Side-chain swaps in a minibinder against a histidine-containing phosphotransfer protein

The target was a histidine-containing phosphotransfer protein from rosids.

Target sequence: MALPSLKAQLNNSVQSMFDEGMLDSQFAQIQALQDESNPNFIAEVITSFCTDAERIITELSKNMTQQNVNFSNLESCVHQLKGSSSSIGAQRLKLACADLQQAFDDQNKAGCLQALNIITREYFLLRGKFETLIQLEKRILAIEAKQQQQSSYHAAGSI

Starting binder, 75 residues: SVNSDMRPLVILIIKRGALKIHSWLKSGADAGEEIEEIIDELYDMAKANGYNLSKEEIVEIVEEEIAKIDAAEAQ

Folding the sequences together gives this model.
Amino acid sequence: MALPSLKAQLNNSVQSMFDEGMLDSQFAQIQALQDESNPNFIAEVITSFCTDAERIITELSKNMTQQNVNFSNLESCVHQLKGSSSSIGAQRLKLACADLQQAFDDQNKAGCLQALNIITREYFLLRGKFETLIQLEKRILAIEAKQQQQSSYHAAGSI
Amino acid sequence: SVNSDMRPLVILIIKRGALKIHSWLKSGADAGEEIEEIIDELYDMAKANGYNLSKEEIVEIVEEEIAKIDAAEAQ
Repeated sequence: MALPSLKAQLNNSVQSMFDEGMLDSQFAQIQALQDESNPNFIAEVITSFCTDAERIITELSKNMTQQNVNFSNLESCVHQLKGSSSSIGAQRLKLACADLQQAFDDQNKAGCLQALNIITREYFLLRGKFETLIQLEKRILAIEAKQQQQSSYHAAGSI
Repeated sequence: SVNSDMRPLVILIIKRGALKIHSWLKSGADAGEEIEEIIDELYDMAKANGYNLSKEEIVEIVEEEIAKIDAAEAQ
């Protein structure tokens, strides 16, 4: 099964993420920025987001295991993750960040730990879906590049 | 002034917005409203990531990125 099936799989995977509320319309705006002149843009954005998100989640986890939690520092970290989630259209992760912010405002350490666990789970679910998207996109681009080469080679003939 | 202090995700989105604007300018399209919408989106995105940049500063950054694109295309 060739290129049309892979494109359908990619579209269905993205649509499933929208239907589950994992992505919002901001991700569609990111998709609209990718074109023939920069066909790797979505993969670059996802990679940059995931690198940043994992650094922030690691920092949050470390700070939350300390005896005296520094809520000001944790608030800065969660603001960054919420901003990054908003920029890529990661709706469920953004909402989970908002829940952690509320727990910070309430100075509720048990609530903060609970919200951080939810953030971590939502992030790794999202990362798994993003990895699938990147692999499908890579396969599509590789097949399109091969077909372009074959079309150029056979352009003078037919068959 | 901007690229050394910004997180990579923000830089990527700004560069792509600049490339889109450059494409419209290069094509001769009358895209003033579309360009303004991209500037507004970049401004909002930068603000969401904690950068207090004015729209004028966003325009300056976009113009710098367009200049880099023009230089690269000339090589």

All structures and effects on binding described here were inferred by computation, and none was measured.

The first step, L9V in the binder's first helix, was predicted to diminish binding. In the starting design, L9 rested against target V45, F49 and S84 and had a backbone hydrogen bond with target S48. The variant could not be placed reliably on the target, so its contacts were unknown. The shorter valine may have been unable to reach across this largely nonpolar patch.

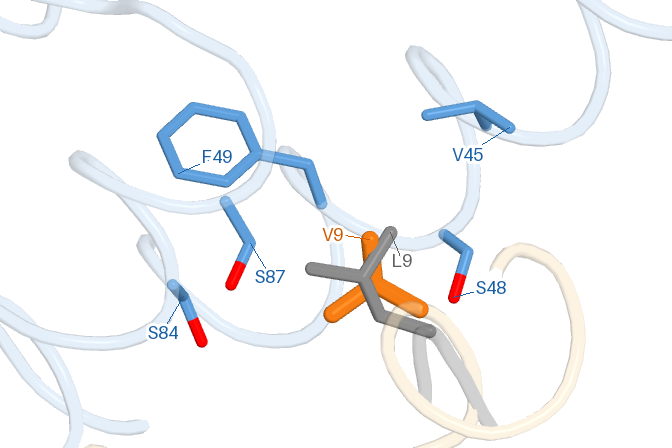
Binder swap L9V, with the old side chain in gray, the new one in orange, and target V45, S48, F49, S84 and S87 in blue. These views use one predicted model apiece and draw its polar contacts as dashes; the text follows the consensus of the predictions, so the two can differ.

N49H, in the second helix, also made the design less likely to bind, by the model. Binder N49 lay against target G83 and formed a hydrogen bond with target S87, whereas the histidine variant had no dependable binding position. A glycine lets a partner come close to the backbone, and a ring may have fitted there less easily than a compact amide.

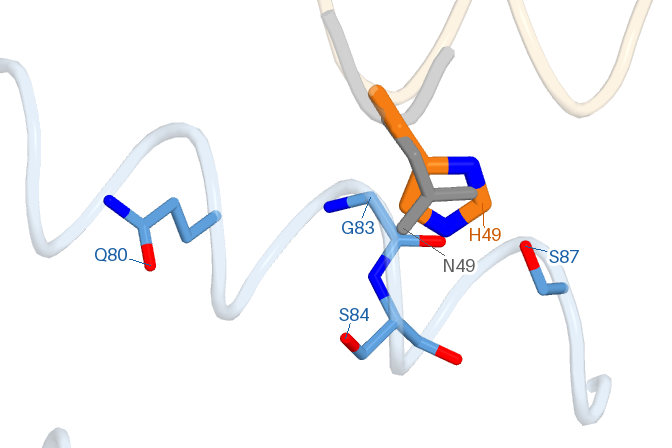
Binder swap N49H, laid onto the earlier design's pose, near target Q80, G83, S84 and S87.

In step 3, K20R in the first helix was predicted to diminish binding sharply. Binder K20 had only grazed target A32 and D35, and the placement of the arginine variant was uncertain. The swap preserved the positive charge, and these faint contacts did not explain so large an effect.

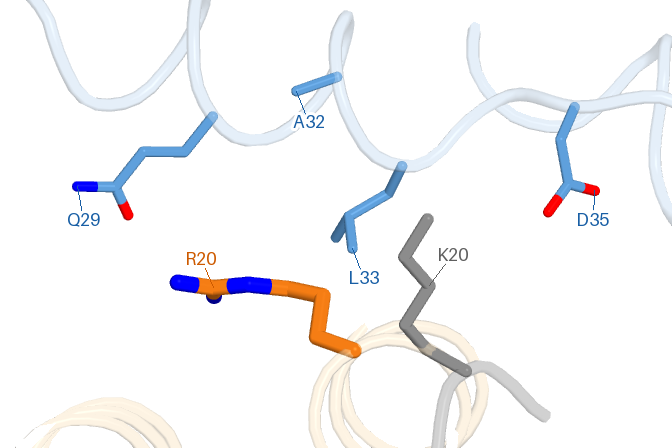
Binder swap K20R beside target Q29, A32, L33 and D35.

With N49Y, the model rated binding less likely than for the starting design. No trustworthy arrangement of the complex emerged to show what replaced the asparagine's contacts with target G83 and S87. Together with N49H, this suggested that a bulky ring suited the site poorly, even one able to form hydrogen bonds.

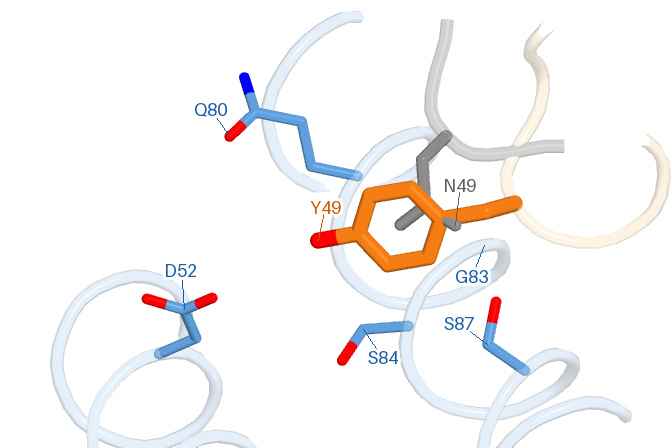
Binder swap N49Y with target D52, Q80, G83, S84 and S87.

Step 5 introduced R7W in the loop before the first helix and lowered predicted binding. Binder R7 had formed a salt bridge with target D52, leaned on Q80 and made a hydrogen bond to S84. The variant's position on the target was unresolved, but tryptophan cannot pair with an acidic side chain as arginine does, which offered a plausible reason. The starting design remained the current lead.

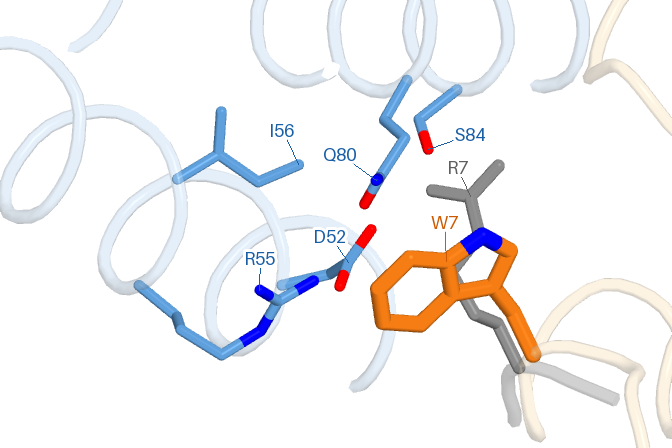
Binder swap R7W, laid onto the earlier design's pose, near target D52, R55, I56, Q80 and S84.

M45V, in the second helix, was predicted to boost binding greatly. The methionine had brushed target S87, and the valine made similarly light contact with target Q26 and S87. Elsewhere, binder L9 gained packing against target I88. The smaller side chain may have let the helices settle better against the target, since its own contacts hardly accounted for the gain. This variant became the current lead.

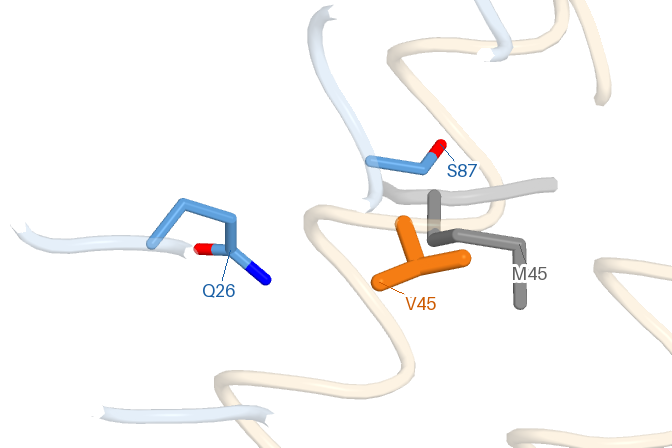
Binder swap M45V next to target Q26 and S87.

In step 7, R16L in the first helix left the design far less likely to bind, by the model. Binder R16 had made a hydrogen bond to the backbone of target L33 and a salt bridge with D35, while lying against L33, N38 and F41. Leucine kept only the F41 contact. In addition, binder L9 lost its packing with target V45 and I88, and binder R7 came near the like charge of target R55. The penalty may therefore have reflected a disturbance across the interface, and the swap was dropped.

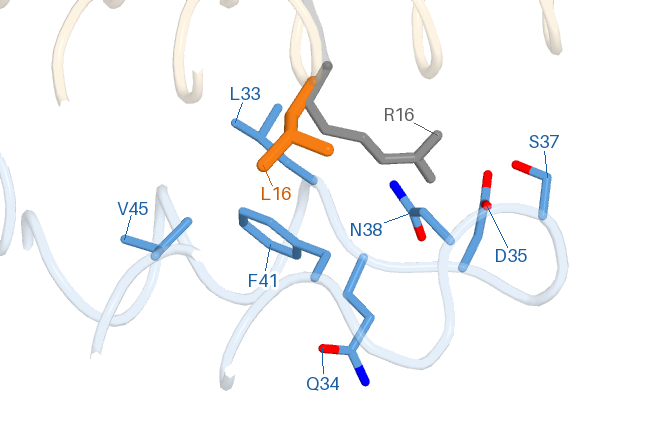
Binder swap R16L among target L33, D35, N38, F41 and V45.

Step 8 combined R16K with I38M in the second helix, and the pair was predicted to diminish binding. Lysine retained the hydrogen bond to the target L33 backbone, the salt bridge with D35 and the packing with L33 and F41, but no longer met N38. Methionine touched target L33, as isoleucine had. Binder N49 gained a hydrogen bond to the backbone of target S84, while binder L9 lost target I88. The decline could not be assigned to either swap alone, and neither was kept.

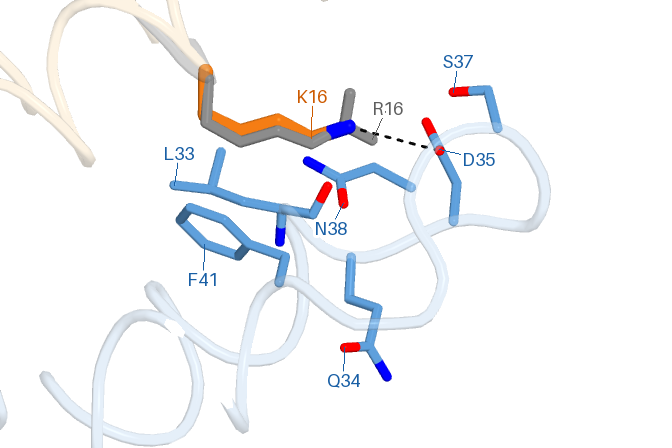
Binder swap R16K with target L33, D35, S37, N38 and F41.

A steep fall in predicted binding followed I38Q in step 9. Binder I38 had sat against target L33, which the glutamine scarcely reached, and binder L9 again lost contact with target I88. A polar amide was probably a poor substitute for a branched hydrocarbon beside the target's leucine. The current lead still carried only M45V.

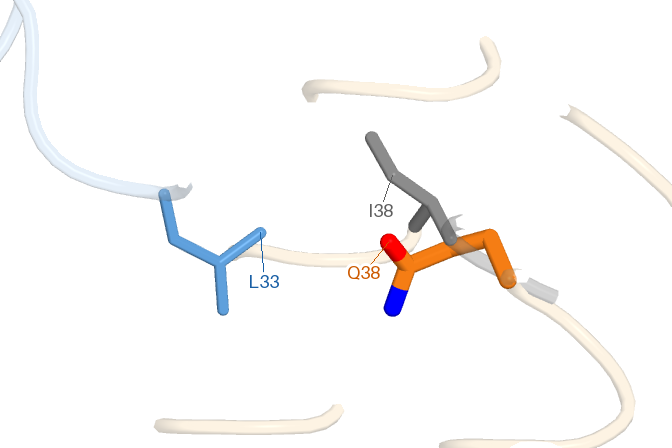
Binder swap I38Q beside target L33.

In step 10, the model judged L9Y less likely to bind than the current lead. Leucine had nestled against target V45, S84 and I88. Tyrosine kept S84 and met S48 through packing and a backbone hydrogen bond, but gave up both nonpolar partners. Binder I13 gained contact with target V45, and binder N49 bonded to the backbone of target S84, but binder K20 lost target L33 and binder R7 approached the positive target R55. Taken with L9V, this suggested that leucine's size and shape suited the patch, and L9 was retained.

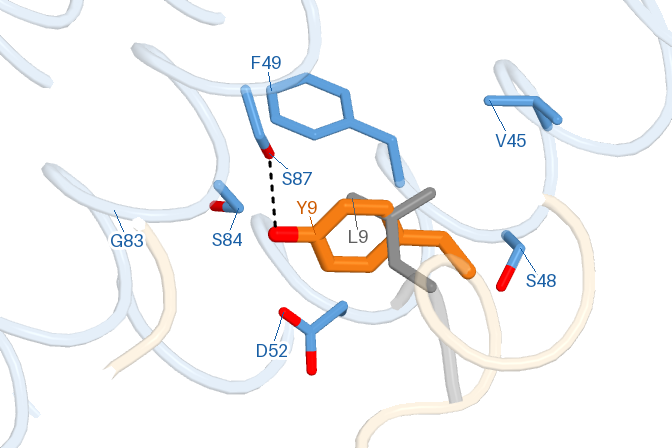
Binder swap L9Y among target V45, S48, F49, D52 and S84.

L19E, in the first helix, was predicted to boost binding. The leucine had made no lasting contact with the target, and the glutamate only skimmed target N38. A charged side chain may have been better suited to the rim of the interface, although the contacts did not establish a cause. The swap joined M45V in the current lead.

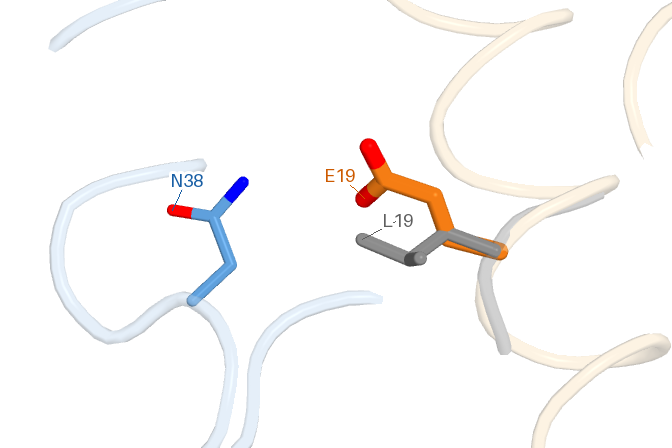
Binder swap L19E near target N38.

Step 12 paired E41Q with A48T, both in the second helix, and left predicted binding about the same. Binder E41 had formed a hydrogen bond with target Q26 and rested against Q29. Glutamine bonded to the backbone of target Q29 instead and lay against Q29 and L33. Threonine pressed on target G83, where alanine had only grazed G83, S86 and S87, and binder N49 gained a hydrogen bond to the target S84 backbone. These rearrangements brought no net advantage, and neither swap was carried forward.

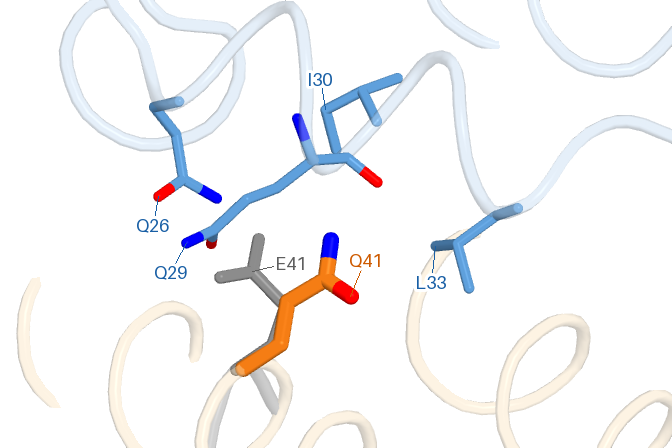
Binder swap E41Q with target Q26, Q29, I30 and L33.

A48L, made alone, was about as likely to bind as the current lead, by the model. Leucine replaced the alanine's faint contacts with firmer packing against target S86, while binder R7 lost its hydrogen bond to target S84. The gain and the loss may have offset each other, and alanine stayed.

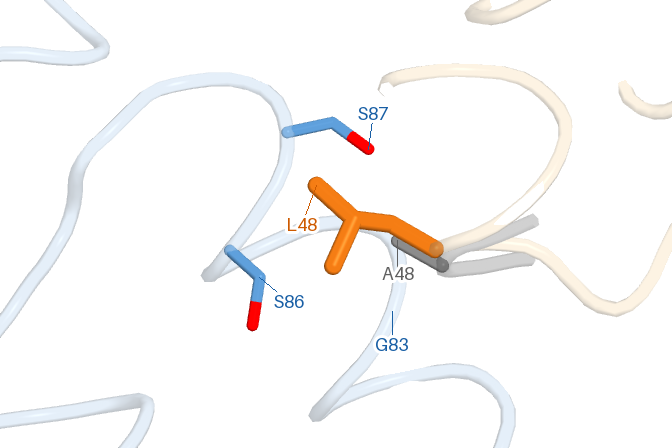
Binder swap A48L beside target G83, S86 and S87.

In step 14, R16A had little effect on predicted binding and was not adopted. Alanine still touched target L33 and F41, but lacked the arginine's salt bridge with D35, its contact with N38 and its hydrogen bonds to S37 and the L33 backbone. Binder K20 also lost its packing with target L33. The contacts did not explain this tolerance, which argued against blaming the R16L result on lost polar bonds alone. Unlike the leucine and lysine variants, this one preserved the packing of binder L9, which may have mattered, although it was also the only one of the three to carry L19E.

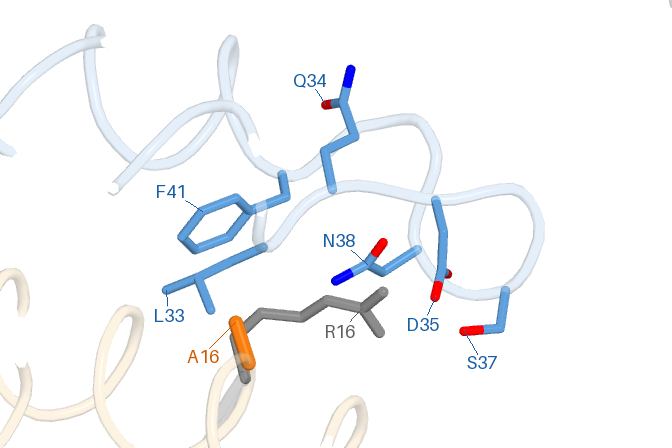
Binder swap R16A among target L33, D35, S37, N38 and F41.

N3L and E41L, made together in step 15, were predicted to boost binding. Binder position 3, in the opening loop, had no persistent target contact before or after. At binder position 41, leucine gave up the glutamate's hydrogen bond to target Q26 but spread its packing from Q29 alone to Q26, Q29, I30 and L33. Covering the nonpolar I30 and L33 was a plausible source of the gain, though no variant separated the two swaps. Both entered the current lead.

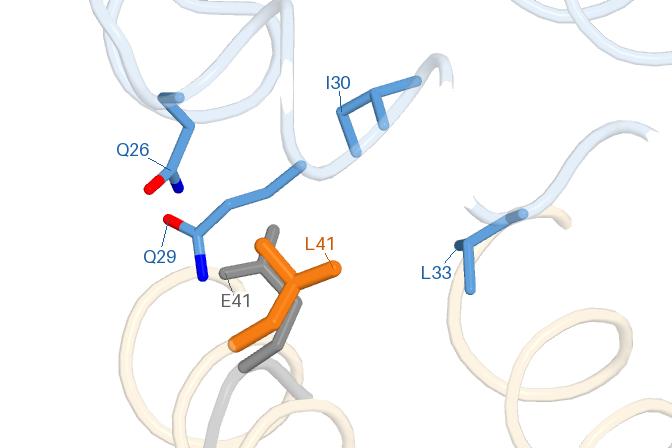
Binder swap E41L with target Q26, Q29, I30 and L33.

Step 16 applied K20R to the current lead, and the modelled likelihood of binding hardly changed. In this design, binder K20 already lay against target L33 and formed a salt bridge with D35. Arginine kept both and added packing with D35 and hydrogen bonds to the backbones of target A32 and L33, while binder R16 lost target N38. Lysine was retained. The contrast with step 3 suggested that the cost of a swap depended on the rest of the interface.

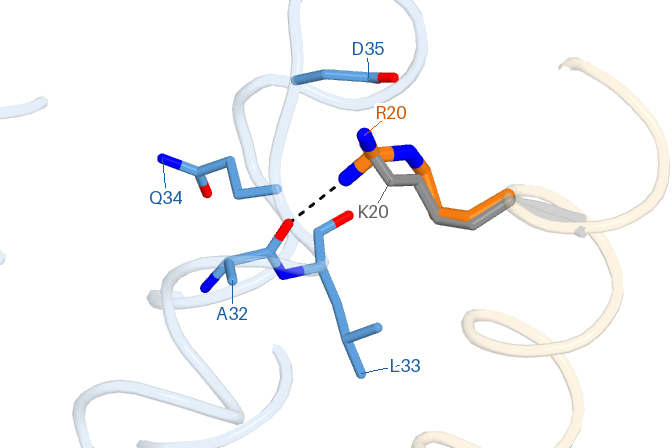
Binder swap K20R near target A32, L33, Q34 and D35.

L12I, in the first helix, was predicted neither to boost nor to diminish binding appreciably. Leucine had contacted target F41, E44 and V45, and isoleucine kept F41 and E44. The site appeared to accept either branching pattern in a nonpolar side chain of this size, and the current lead was unchanged.

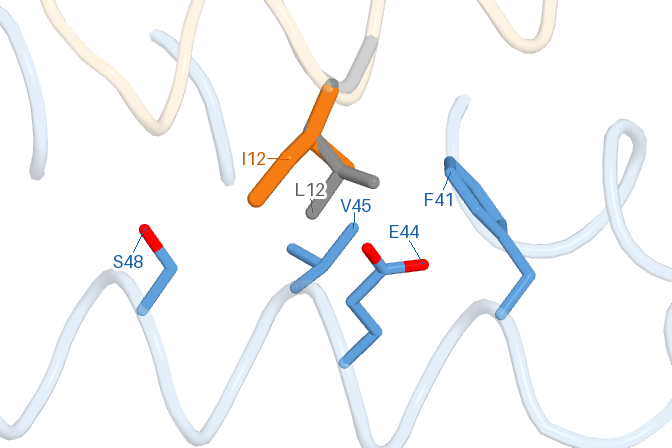
Binder swap L12I beside target F41, E44, V45 and S48.

With E37K in the second helix, binding remained about equally likely, by the model. The glutamate had lightly brushed target Q29, and the lysine found no regular partner on the target. The position was probably too peripheral for a charge reversal to matter, and the swap was not kept.

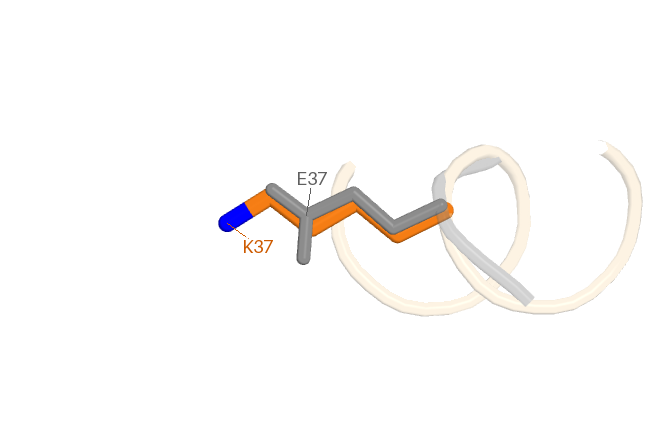
Binder swap E37K, with no target residue close enough to be drawn.

The best design overall came from step 15 and carried N3L, L19E, E41L and M45V. By the model, it was far more likely to bind than the starting design, and its interface was predicted with confidence.

Final sequence: SVLSDMRPLVILIIKRGAEKIHSWLKSGADAGEEIEEIIDLLYDVAKANGYNLSKEEIVEIVEEEIAKIDAAEAQ

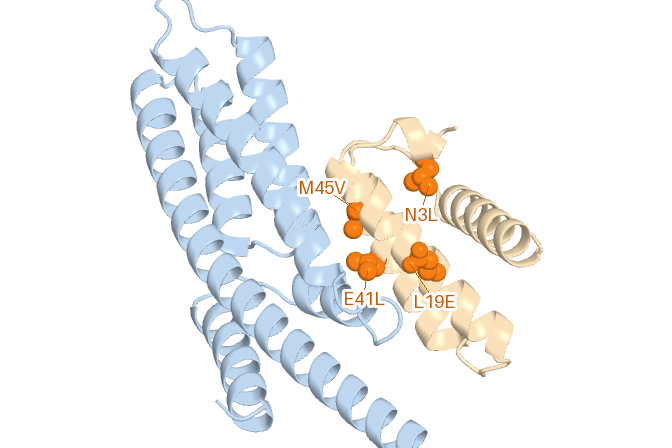
The whole final complex, with the target in pale blue, the binder in pale orange and the side chains that differ from the start as orange spheres.

Overall, the predictions favored medium-sized aliphatic side chains against the target's nonpolar surfaces. On the binder's first helix, these were L9 against target V45, F49, S84 and I88, leucine or isoleucine at position 12 against target F41, and I13, which was never varied, against target I30. On the second helix, they were I38 against target L33 and L41, tested only alongside N3L, across target Q26, Q29, I30 and L33. A compact valine at binder position 45, beside target S87, gave the largest predicted gain.

Around this packing, the predictions favored binder R7 paired with target D52, the small amide of binder N49 beside target G83 and S87, and glutamate over leucine at binder position 19. Binder R16 and K20 both paired with target D35, although alanine was tolerated at position 16. The binder swaps to avoid, in the backgrounds tested, were valine or tyrosine at position 9, tryptophan at 7, leucine at 16, glutamine at 38 and aromatic rings at 49, while arginine at 20 was at best neutral.